The target is 8-oxo-dGTP diphosphatase from an Oceanospirillaceae bacterium.

Target sequence: MTNQRVEVVAAIVVDSEQRILMAQRADWQHQGGKWEFPGGKTEAHETHLQALARELQEEVDLCIDTQACELFQAVHHDYSDKHVSLYFYLVKQFSGVAKGLEGQPLEWVDAQTLSEMVIPEANRPIAEALLAAWPAHQITDQITD

Starting antibody Fv, numbered sequentially along each chain: VH: QVQLQESGPGLVKPSETLSLTCTVSGFSVKDYWLHWVRQAPGKGLEWLGVITGSGNTHYNTPFTSRLTISVDTSKNQFSLKLSSVTAADTAVYYCARRDGSTLDHWGQGTLVTVSS VL: EIVLTQSPDFQSVTPKEKVTITCRASQSVGMFLHWYQQKPDQSPKLLIKHAKTLLSGIPSRFSGSGSGTDFTLTINSLEAEDAATYYCQQSQYYPWTFGQGTKLEIK

Predicted starting complex, target first:
């Protein structure tokens, strides 16, 4: 089997206090689970931004302005049977009040707190990049691909 | 207004099962992870376990064989059963709601005494 | 299991003095250390989350600091209403654990 390509979109949702939305899933076998950015795999015939809007609505009950979303960083991982690409988008314009629609806990955290959370290792570079821009209020202006 | 209220018998005989119900208002039990915590008279707080809105549970190690936490979404309640109780299980029992990474709302607590 | 050790266990304090309570974790909990206040015959009340973030409605005389394994709760000018037992609690790993508590009384 040649490599399968998997694309995942994830949202860095930033509120007016420069806090970032994180969600936790239950995983008692692994110390209670890891904190994740909201998101998921793209579906057939979706653009990244269509997938992002769908995932945020389904998971955290937010309606996002996709034309205001900006690619923050992409991370690529090669595994023996697949290539996984994660595309992290800044989401600064949205409506609604975030709620875990599967009951998952949500947390709005500053970048320092994020850097000390238990998160998937693939997300560690994103947390570090966000911390490097903190507290300048200019997370997007400090980060380049 | 978010509220949680514990209810159940205040006296339980040794070797029997302690059974408590937490009735909540101002939120739905399916939308939060829900915890039980107890406090023996004159002692500190002891975490017992957690249940998700879908019924997935995790218990503190000493209680894994005796503790059952369940949720009833139709009644907006969750419950605790602790089997084979002894005097060491005498405590005030609190239900609490997790929001984010903390317990932001607690019930007022109910004392359960284990005595013949 | 992560053990949280508070110091002191008990302190009798004069109003308007500065009070410092420490909490030491047996291994790092990052910023996921929280402080609760419990007055007699009441349920615990969350004061500070993530080591240093004051909850809405909590007086500014309360502050928290630290990360990793060593944390401090400070009351900068003690008032009579602050007589209570204070608990640290970690939420980094299950099982969640509490410190043994620090009881403050007014002289």
């Amino acid at each position: 089997m040649t490599n399968q390509r998997v694309e995942v979109v994830a949202a860095i949702v930033v509120d007016s206090e420069q806090r970032i939305l994180m969600a936790q899933r239950a995983d008692w076998q692994h110390q209670g689970g890891k904190w994740e950015f909201p998101g998921g795999k793209t579906e057939a015939h979706e653009t990244h931004l269509q997938a992002l809007a769908r995932e945020l609505q389904e998971e955290v009950d937010l309606c996002i302005d996709t034309q205001a979303c900006e690619l923050f960083q992409a991370v690529h991982h090669d595994y023996s049977d697949k290539h996984v690409s994660l595309y992290f988008y800044l989401v600064k314009q949205f409506s609604g009040v975030a709620k875990g629609l599967e009951g998952q806990p949500l947390e709005w955290v500053d970048a320092q707190t994020l850097s000390e959370m238990v998160i998937p290792e693939a997300n560690r570079p994103i947390a570090e990049a966000l911390l490097a821009a903190w507290p300048a209020h200019q997370i997007t202006d400090q980060i380049t691909d | 207004q978010v509220q949680l209220q514990e209810s159940g018998p205040g006296l339980v005989k040794p070797s029997e099962t302690l059974s408590l119900t937490c009735t909540v208002s101002g939120f739905s039990v399916k939308d939060y992870w829900l915890h039980w915590v107890r406090q023996a008279p004159g002692k500190g707080l002891e975490w017992l376990g957690v249940i998700t809105g879908s019924g997935n549970t995790h218990y503190n190690t000493p209680f894994t064989s005796r503790l059952t936490i369940s949720v009833d979404t139709s009644k907006n309640q969750f419950s605790l059963k602790l089997s084979s109780v002894t005097a060491a299980d005498t405590a005030v029992y609190y239900c609490a709601r997790r929001d984010g990474s903390t317990l932001d709302h607690w019930g007022q607590g109910t004392l359960v005494t284990v005595s013949s | 299991e992560i053990v949280l050790t508070q110091s002191p266990d008990f302190q009798s304090v004069t109003p308007k003095e500065k009070v410092t309570i420490t909490c030491r974790a047996s291994q790092s909990v990052g910023m996921f250390l929280h402080w609760y206040q419990q007055k007699p015959d009441q349920s615990p009340k969350l004061l500070i989350k993530h080591a240093k973030t004051l909850l809405s409605g909590i007086p500014s005389r309360f502050s928290g600091s630290g990360s990793g394994t060593d944390f401090t709760l400070t009351i900068n000018s003690l008032e009579a209403e602050d007589a209570a037992t204070y608990y640290c609690q970690q939420s980094q790993y299950y099982p969640w654990t509490f410190g043994q508590g620090t009881k403050l009384e007014i002289k």

All structures and binding effects here are computed predictions, untested by experiment.

## Candidate 1: CDR-H3

The edits are heavy-chain R98W/G100A. Arg98 hydrogen-bonds to target Gln24 and rests against Pro105, while the binder's Gly100 skims target Trp35 and Pro105 through Glu107. This variant is predicted to bind far less avidly than the template, our best design so far, which for now is the starting Fv. No reliable pose emerges; the loop may lack room for extra bulk.

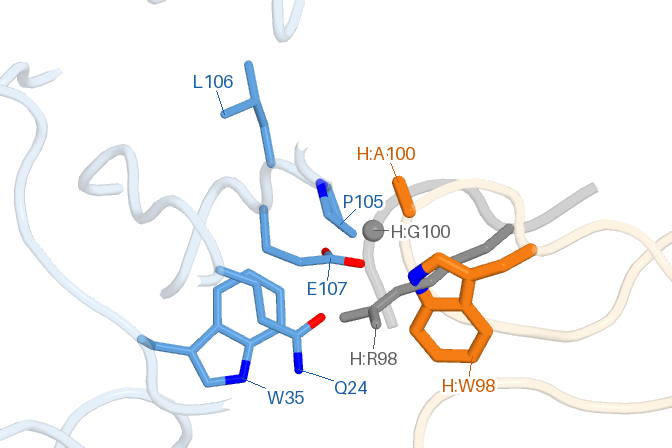
Heavy-chain R98W/G100A near target Gln24, Trp35 and Pro105, with old side chains gray, new ones orange and target residues blue. In every panel, a dashed line is a polar contact in that particular model; a bond that most other predictions lack is treated as absent in the text.

## Candidate 2: CDR-H1, H2 and L3

Heavy-chain Y32E/N56D/H58G comes with light-chain Q92Y. Tyr32 grazes target Gly103, Asn56 and His58 contact target Trp28, and Gln92 hydrogen-bonds to the target's Glu116 backbone. Against the template, the prediction is far worse. The binding mode is unresolved, but losing the histidine's packing or the glutamine's bond could contribute.

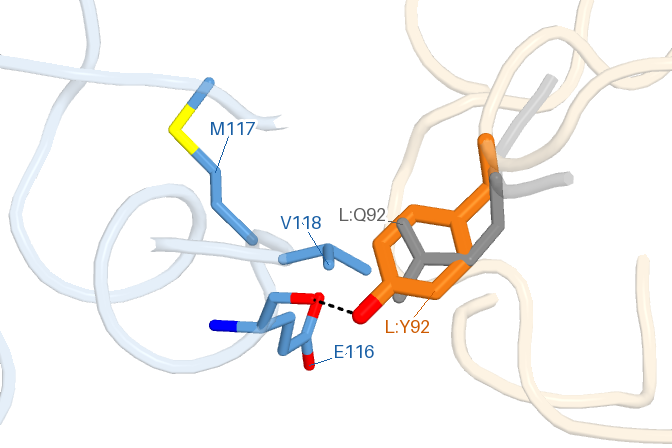
Light-chain Q92Y beside target Glu116, Met117 and Val118.

## Candidate 3: CDR-L1

Light-chain G30M/F32Y replaces a glycine bordering target Glu116 and a phenylalanine lying against target Thr113 and Met117. If the binder takes on this pair, engagement is expected to be severely impaired. Both edits add bulk, so crowding is plausible, though there is no dependable structure to check.

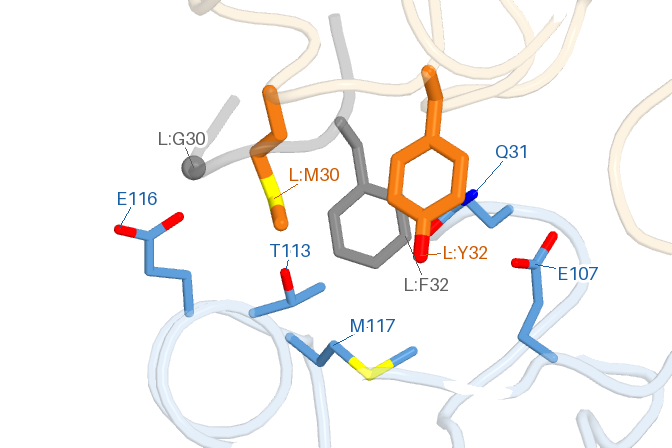
Light-chain G30M/F32Y near target Thr113, Glu116 and Met117.

## Candidate 4: CDR-H3 and L1

Heavy-chain R98N/D99K/S101K joins light-chain M31R. Arg98 and Ser101 hydrogen-bond to target Gln24 and Glu107 respectively, Asp99 has no lasting partner, and Met31 touches target Thr113 and Glu116. The variant shows much poorer predicted binding. It finds no convincing pose, perhaps because the CDR-H3 hydrogen bonds are disrupted.

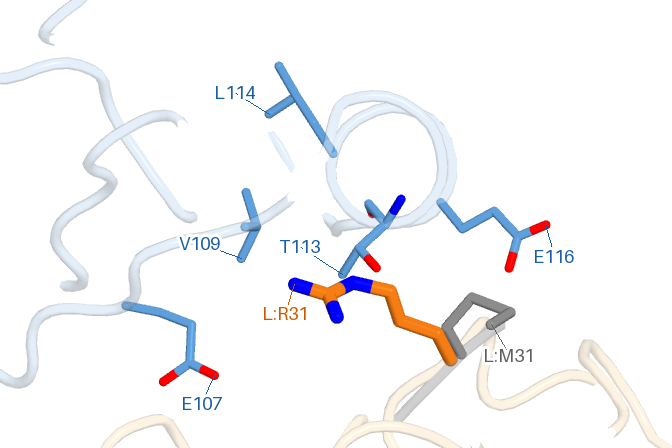
Light-chain M31R, overlaid on the template's pose, near target Thr113 and Glu116.

## Candidate 5: CDR-H2 and H3

Heavy-chain T52R/R98K/G100E/S101T changes the same partners of target Gln24 and Glu107, along with Gly100 and a threonine that brushes target Ala26 and Trp28. Predicted affinity for the target worsens sharply. The geometry is uncertain, but a glutamate replacing the glycine could be both cramped and repelled by target Glu107.

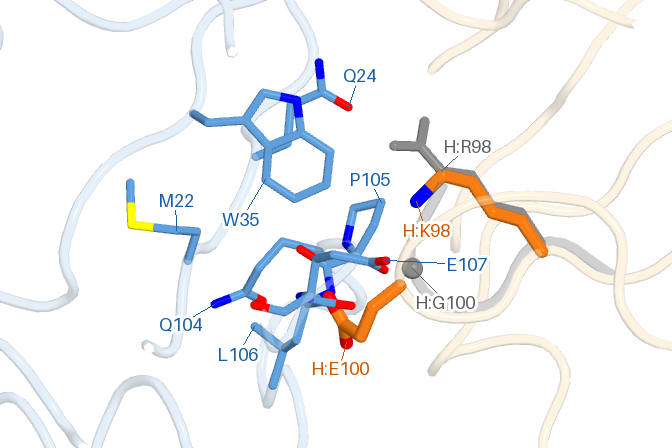
Heavy-chain R98K/G100E, overlaid on the template's pose, near target Gln24, Trp35 and Glu107.

## Candidate 6: Two lysines and a leucine

Heavy-chain R98K/S101K again replaces the partners of target Gln24 and Glu107, while light-chain F32L removes the ring against target Thr113 and Met117. Binding after these edits is expected to be greatly reduced. Without a trustworthy pose, I can only suggest that lysine's reach is unsuited to replacing serine's short hydrogen bond, despite its favorable charge.

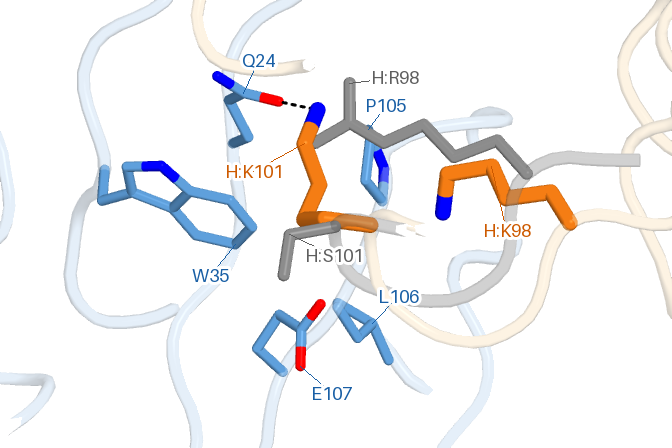
Heavy-chain R98K/S101K near target Gln24, Pro105 and Glu107.

## Candidate 7: CDR-H2 and L2

Heavy-chain N56D accompanies light-chain H50N. Asn56 hydrogen-bonds to and leans on target Trp28, and His50 hydrogen-bonds to target Glu107. This variant is predicted to bind more avidly than the template, and both edits carry forward.

The new residues retain those contacts. Light-chain Lys49 and Lys52 gain salt bridges to target Glu107 and Asp110 respectively. At target Trp28, heavy-chain Thr52 gains packing while Thr57 loses its backbone hydrogen bond. The smaller asparagine may let CDR-L2 approach the acidic patch, although neither edit is isolated.

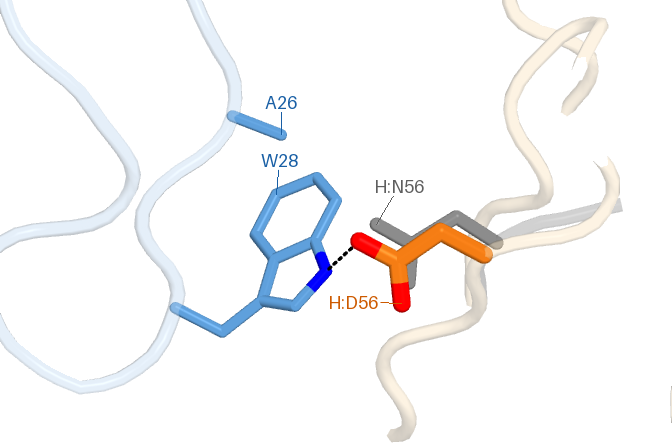
Heavy-chain N56D beside target Ala26 and Trp28.

## Candidate 8: CDR-L1 and L3

Next comes light-chain M31Y/Y94Q. Met31 now lies against target Gln112 and Thr113, and Tyr94 against target Trp28 and Gly32. Compared with the template, predicted binding is worse.

Light-chain Tyr31 additionally reaches target Glu116, and Gln92 picks up target Val118. However, Gln94 keeps only target Trp28, Tyr93 leaves target Gln31, and Lys49 loses its salt bridge. These losses may outweigh the gains.

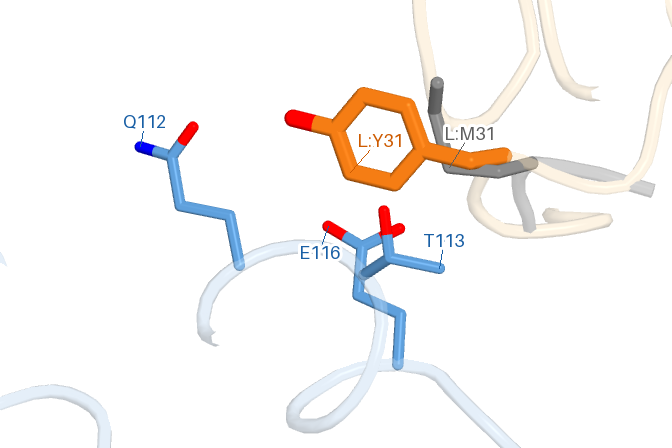
Light-chain M31Y beside target Gln112, Thr113 and Glu116.

## Candidate 9: CDR-H1 and H2

The edits are heavy-chain D31I/Y32F/W33S/V50I. Asp31 forms a salt bridge with target Lys99, Tyr32 is peripheral, Trp33 spans target Arg25, Ala26, Trp28 and Pro105, and Val50 meets target Trp28. With these substitutions, engagement is predicted to be badly impaired. No clear pose results; serine probably cannot fill the space the indole leaves.

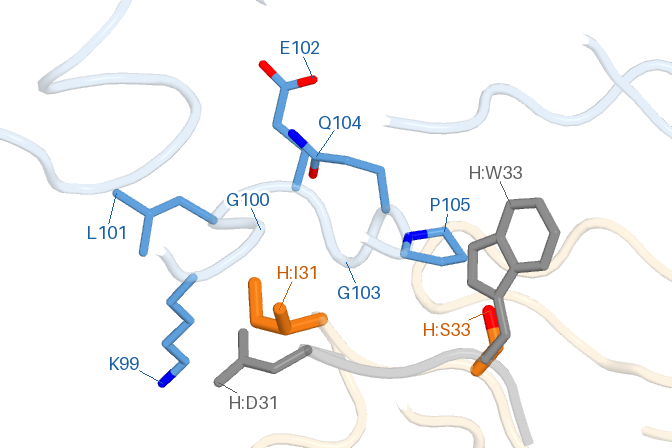
Heavy-chain D31I/W33S, overlaid on the template's pose, near target Lys99, Gly103 and Pro105.

## Candidate 10: CDR-H3, L1 and L3

Light-chain M31Y/Y94Q returns, facing the target's Thr113 helix and Trp28 loop, now with heavy-chain R98Q, whose arginine contacts target Gln24 and Pro105. The variant shows better predicted binding and becomes the template.

Heavy-chain Gln98 keeps both contacts. Light-chain Tyr31 again reaches target Glu116, while Gln94 fits against target Trp28, Gln31 and Gly32, making a backbone-to-backbone hydrogen bond with Gln31. Heavy-chain Thr57 regains its bond, Trp33 trades its bond to target Gly103 for packing against Gln24, and Asp31 loses packing against target Lys99.

Only R98Q separates this from candidate 8, so it earns the credit in this background. Perhaps the shorter, neutral side chain lets the neighboring loops settle better.

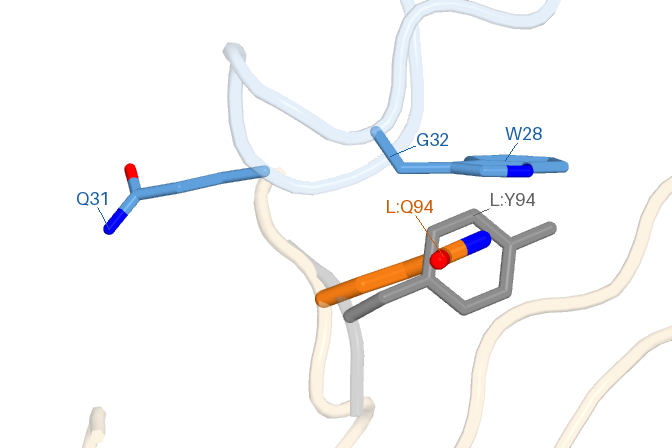
Light-chain Y94Q beside target Trp28, Gln31 and Gly32.

## Candidate 11: All three heavy-chain loops

Heavy-chain W33D/V50F/H58W/G100R alters three residues surrounding target Trp28 and the glycine beside target Leu106. Modeled affinity drops steeply. The complex cannot be placed reliably; I suspect a cavity where the indole was and crowding at the other sites.

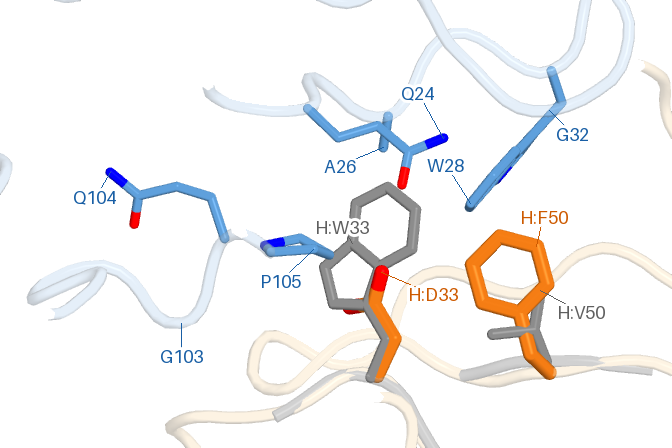
Heavy-chain W33D/V50F, overlaid on the template's pose, near target Ala26, Trp28 and Pro105.

## Candidate 12: Four loops

Heavy-chain L34N/H58N joins light-chain F32G/Y93T. Leu34 makes no persistent contact, His58 touches target Trp28, Phe32 now meets target Trp35 and Met117, and Tyr93 covers target Gln31 and Val118. Binding after these edits is predicted to improve, and all four enter the template.

Light-chain Thr93 adds a hydrogen bond to target Gln31, and heavy-chain Asn58 still contacts target Trp28. Neither heavy-chain Asn34 nor light-chain Gly32 steadily engages the target. Heavy-chain Gly100 gains a backbone-to-backbone bond with target Leu106, although Gln98 leaves target Pro105 and light-chain Lys49 loses its salt bridge. Removing bulky rings may allow closer backbone approach, but the credit belongs to the set.

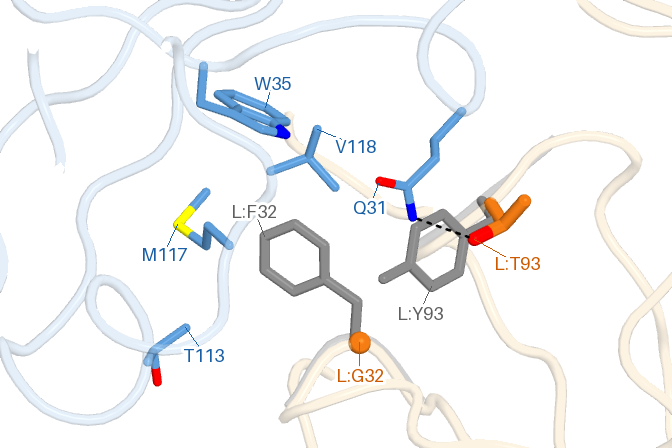
Light-chain F32G/Y93T near target Gln31, Trp35, Met117 and Val118.

## Candidate 13: CDR-H2, L1 and L2

Heavy-chain T52M comes with light-chain Y31R/N50H. Thr52 abuts target Trp28, Tyr31 covers target Gln112, Thr113 and Glu116, and Asn50 hydrogen-bonds to target Glu107. The variant is expected to bind far less avidly than the template. No credible pose appears. Histidine made that bond in the starting design, so the methionine or arginine seems more suspect.

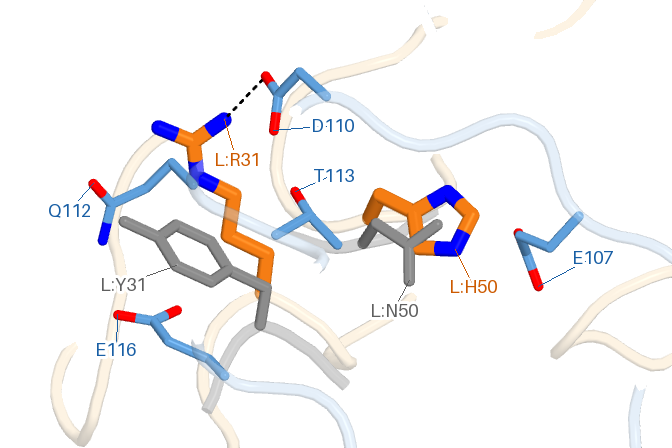
Light-chain Y31R/N50H near target Glu107, Thr113 and Glu116.

## Candidate 14: Two changes of charge

Heavy-chain N58D alters a contact with target Trp28, and light-chain K52T replaces the lysine paired with target Asp110. Relative to the template, the prediction is worse.

Heavy-chain Asp58 keeps its packing and Trp33 recovers its bond to target Gly103, but light-chain Thr52 has no stable partner and Thr93 loses its bond to target Gln31. The missing salt bridge is a likely cost, since threonine is short and uncharged.

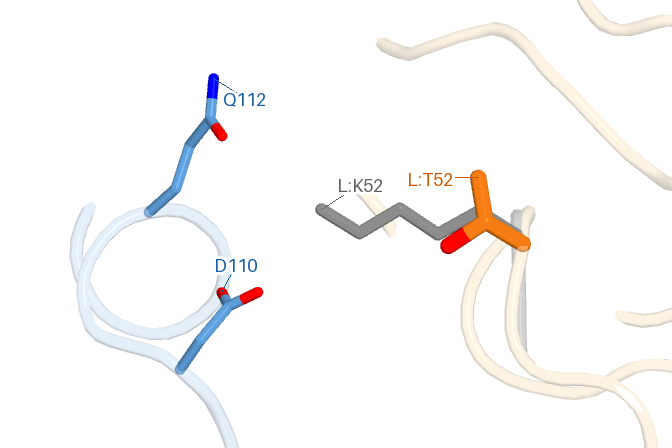
Light-chain K52T beside target Asp110 and Gln112.

## Candidate 15: Alanine and glycine

In heavy-chain W33A/T57G, the original tryptophan spans target Gln24 through Ala26, Trp28 and Pro105, and the threonine's backbone hydrogen-bonds to target Trp28. If the binder adopts both, engagement is expected to suffer greatly. The pose is undetermined, but glycine retains the backbone groups, making the lost indole the likelier cause.

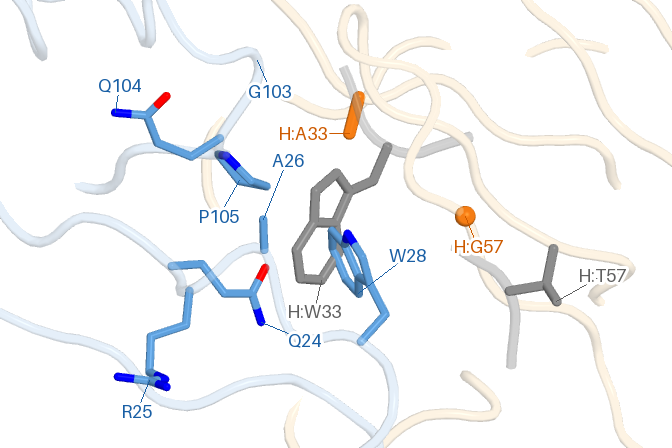
Heavy-chain W33A/T57G near target Arg25, Trp28 and Pro105.

## Candidate 16: CDR-H2 and L1

Heavy-chain D56F/N58F accompanies light-chain G30K. Asp56 now only grazes target Trp28, Asn58 rests against it, and Gly30 borders target Glu116. The variant shows far poorer computed binding. It has no well-defined pose, possibly because two phenyl rings overcrowd the space around target Trp28.

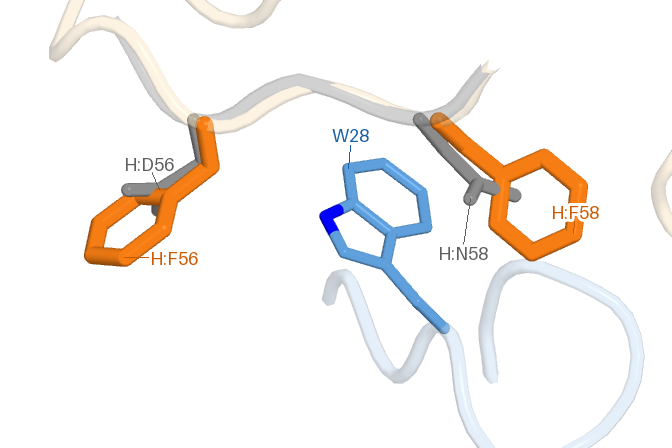
Heavy-chain D56F/N58F, overlaid on the template's pose, beside target Trp28.

## What the target favors

Candidate 12 is the overall best, predicted to bind far better than the start. It carries heavy-chain L34N/N56D/H58N/R98Q and light-chain M31Y/F32G/H50N/Y93T/Y94Q.

Final sequence: VH: QVQLQESGPGLVKPSETLSLTCTVSGFSVKDYWNHWVRQAPGKGLEWLGVITGSGDTNYNTPFTSRLTISVDTSKNQFSLKLSSVTAADTAVYYCARQDGSTLDHWGQGTLVTVSS VL: EIVLTQSPDFQSVTPKEKVTITCRASQSVGYGLHWYQQKPDQSPKLLIKNAKTLLSGIPSRFSGSGSGTDFTLTINSLEAEDAATYYCQQSQTQPWTFGQGTKLEIK

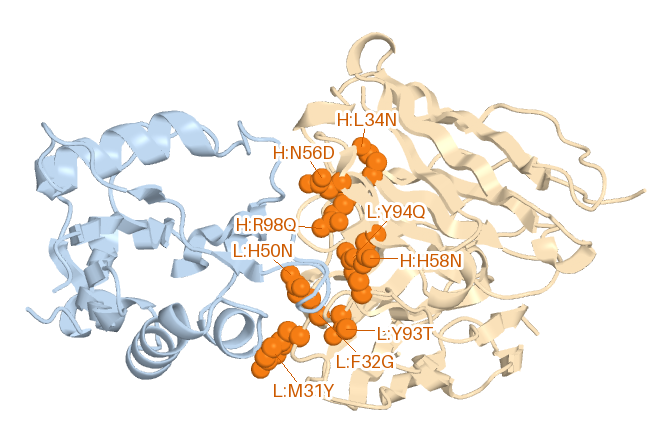
The final complex, with the target pale blue, the binder pale orange and side chains that differ from the start as orange spheres.

Around target Trp28, the predictions favor a broad aromatic at heavy-chain Trp33, supported by compact Val50, Thr52 and Asn58 and the Thr57 backbone. They also favor modest, neutral residues in CDR-H3, where heavy-chain Gln98, Gly100 and Ser101 hydrogen-bond to target Gln24, Leu106 and Glu107 respectively.

On the light-chain side, they favor Asn50 and positively charged Lys52 facing target Glu107 and Asp110, Gln92 bonding to the target's Glu116 backbone, and polar Thr93 and Gln94 at target Gln31. Light-chain Tyr31 covers the target's helix, though the Tyr31 and Gln94 pair is favored only alongside heavy-chain Gln98.

The predictions discourage replacing heavy-chain Trp33, enlarging Gly100 or Ser101, crowding target Trp28, enlarging light-chain Gly30, putting arginine at light-chain position 31, or removing light-chain Lys52. Each was tried only with other edits, so these individual warnings remain inferences.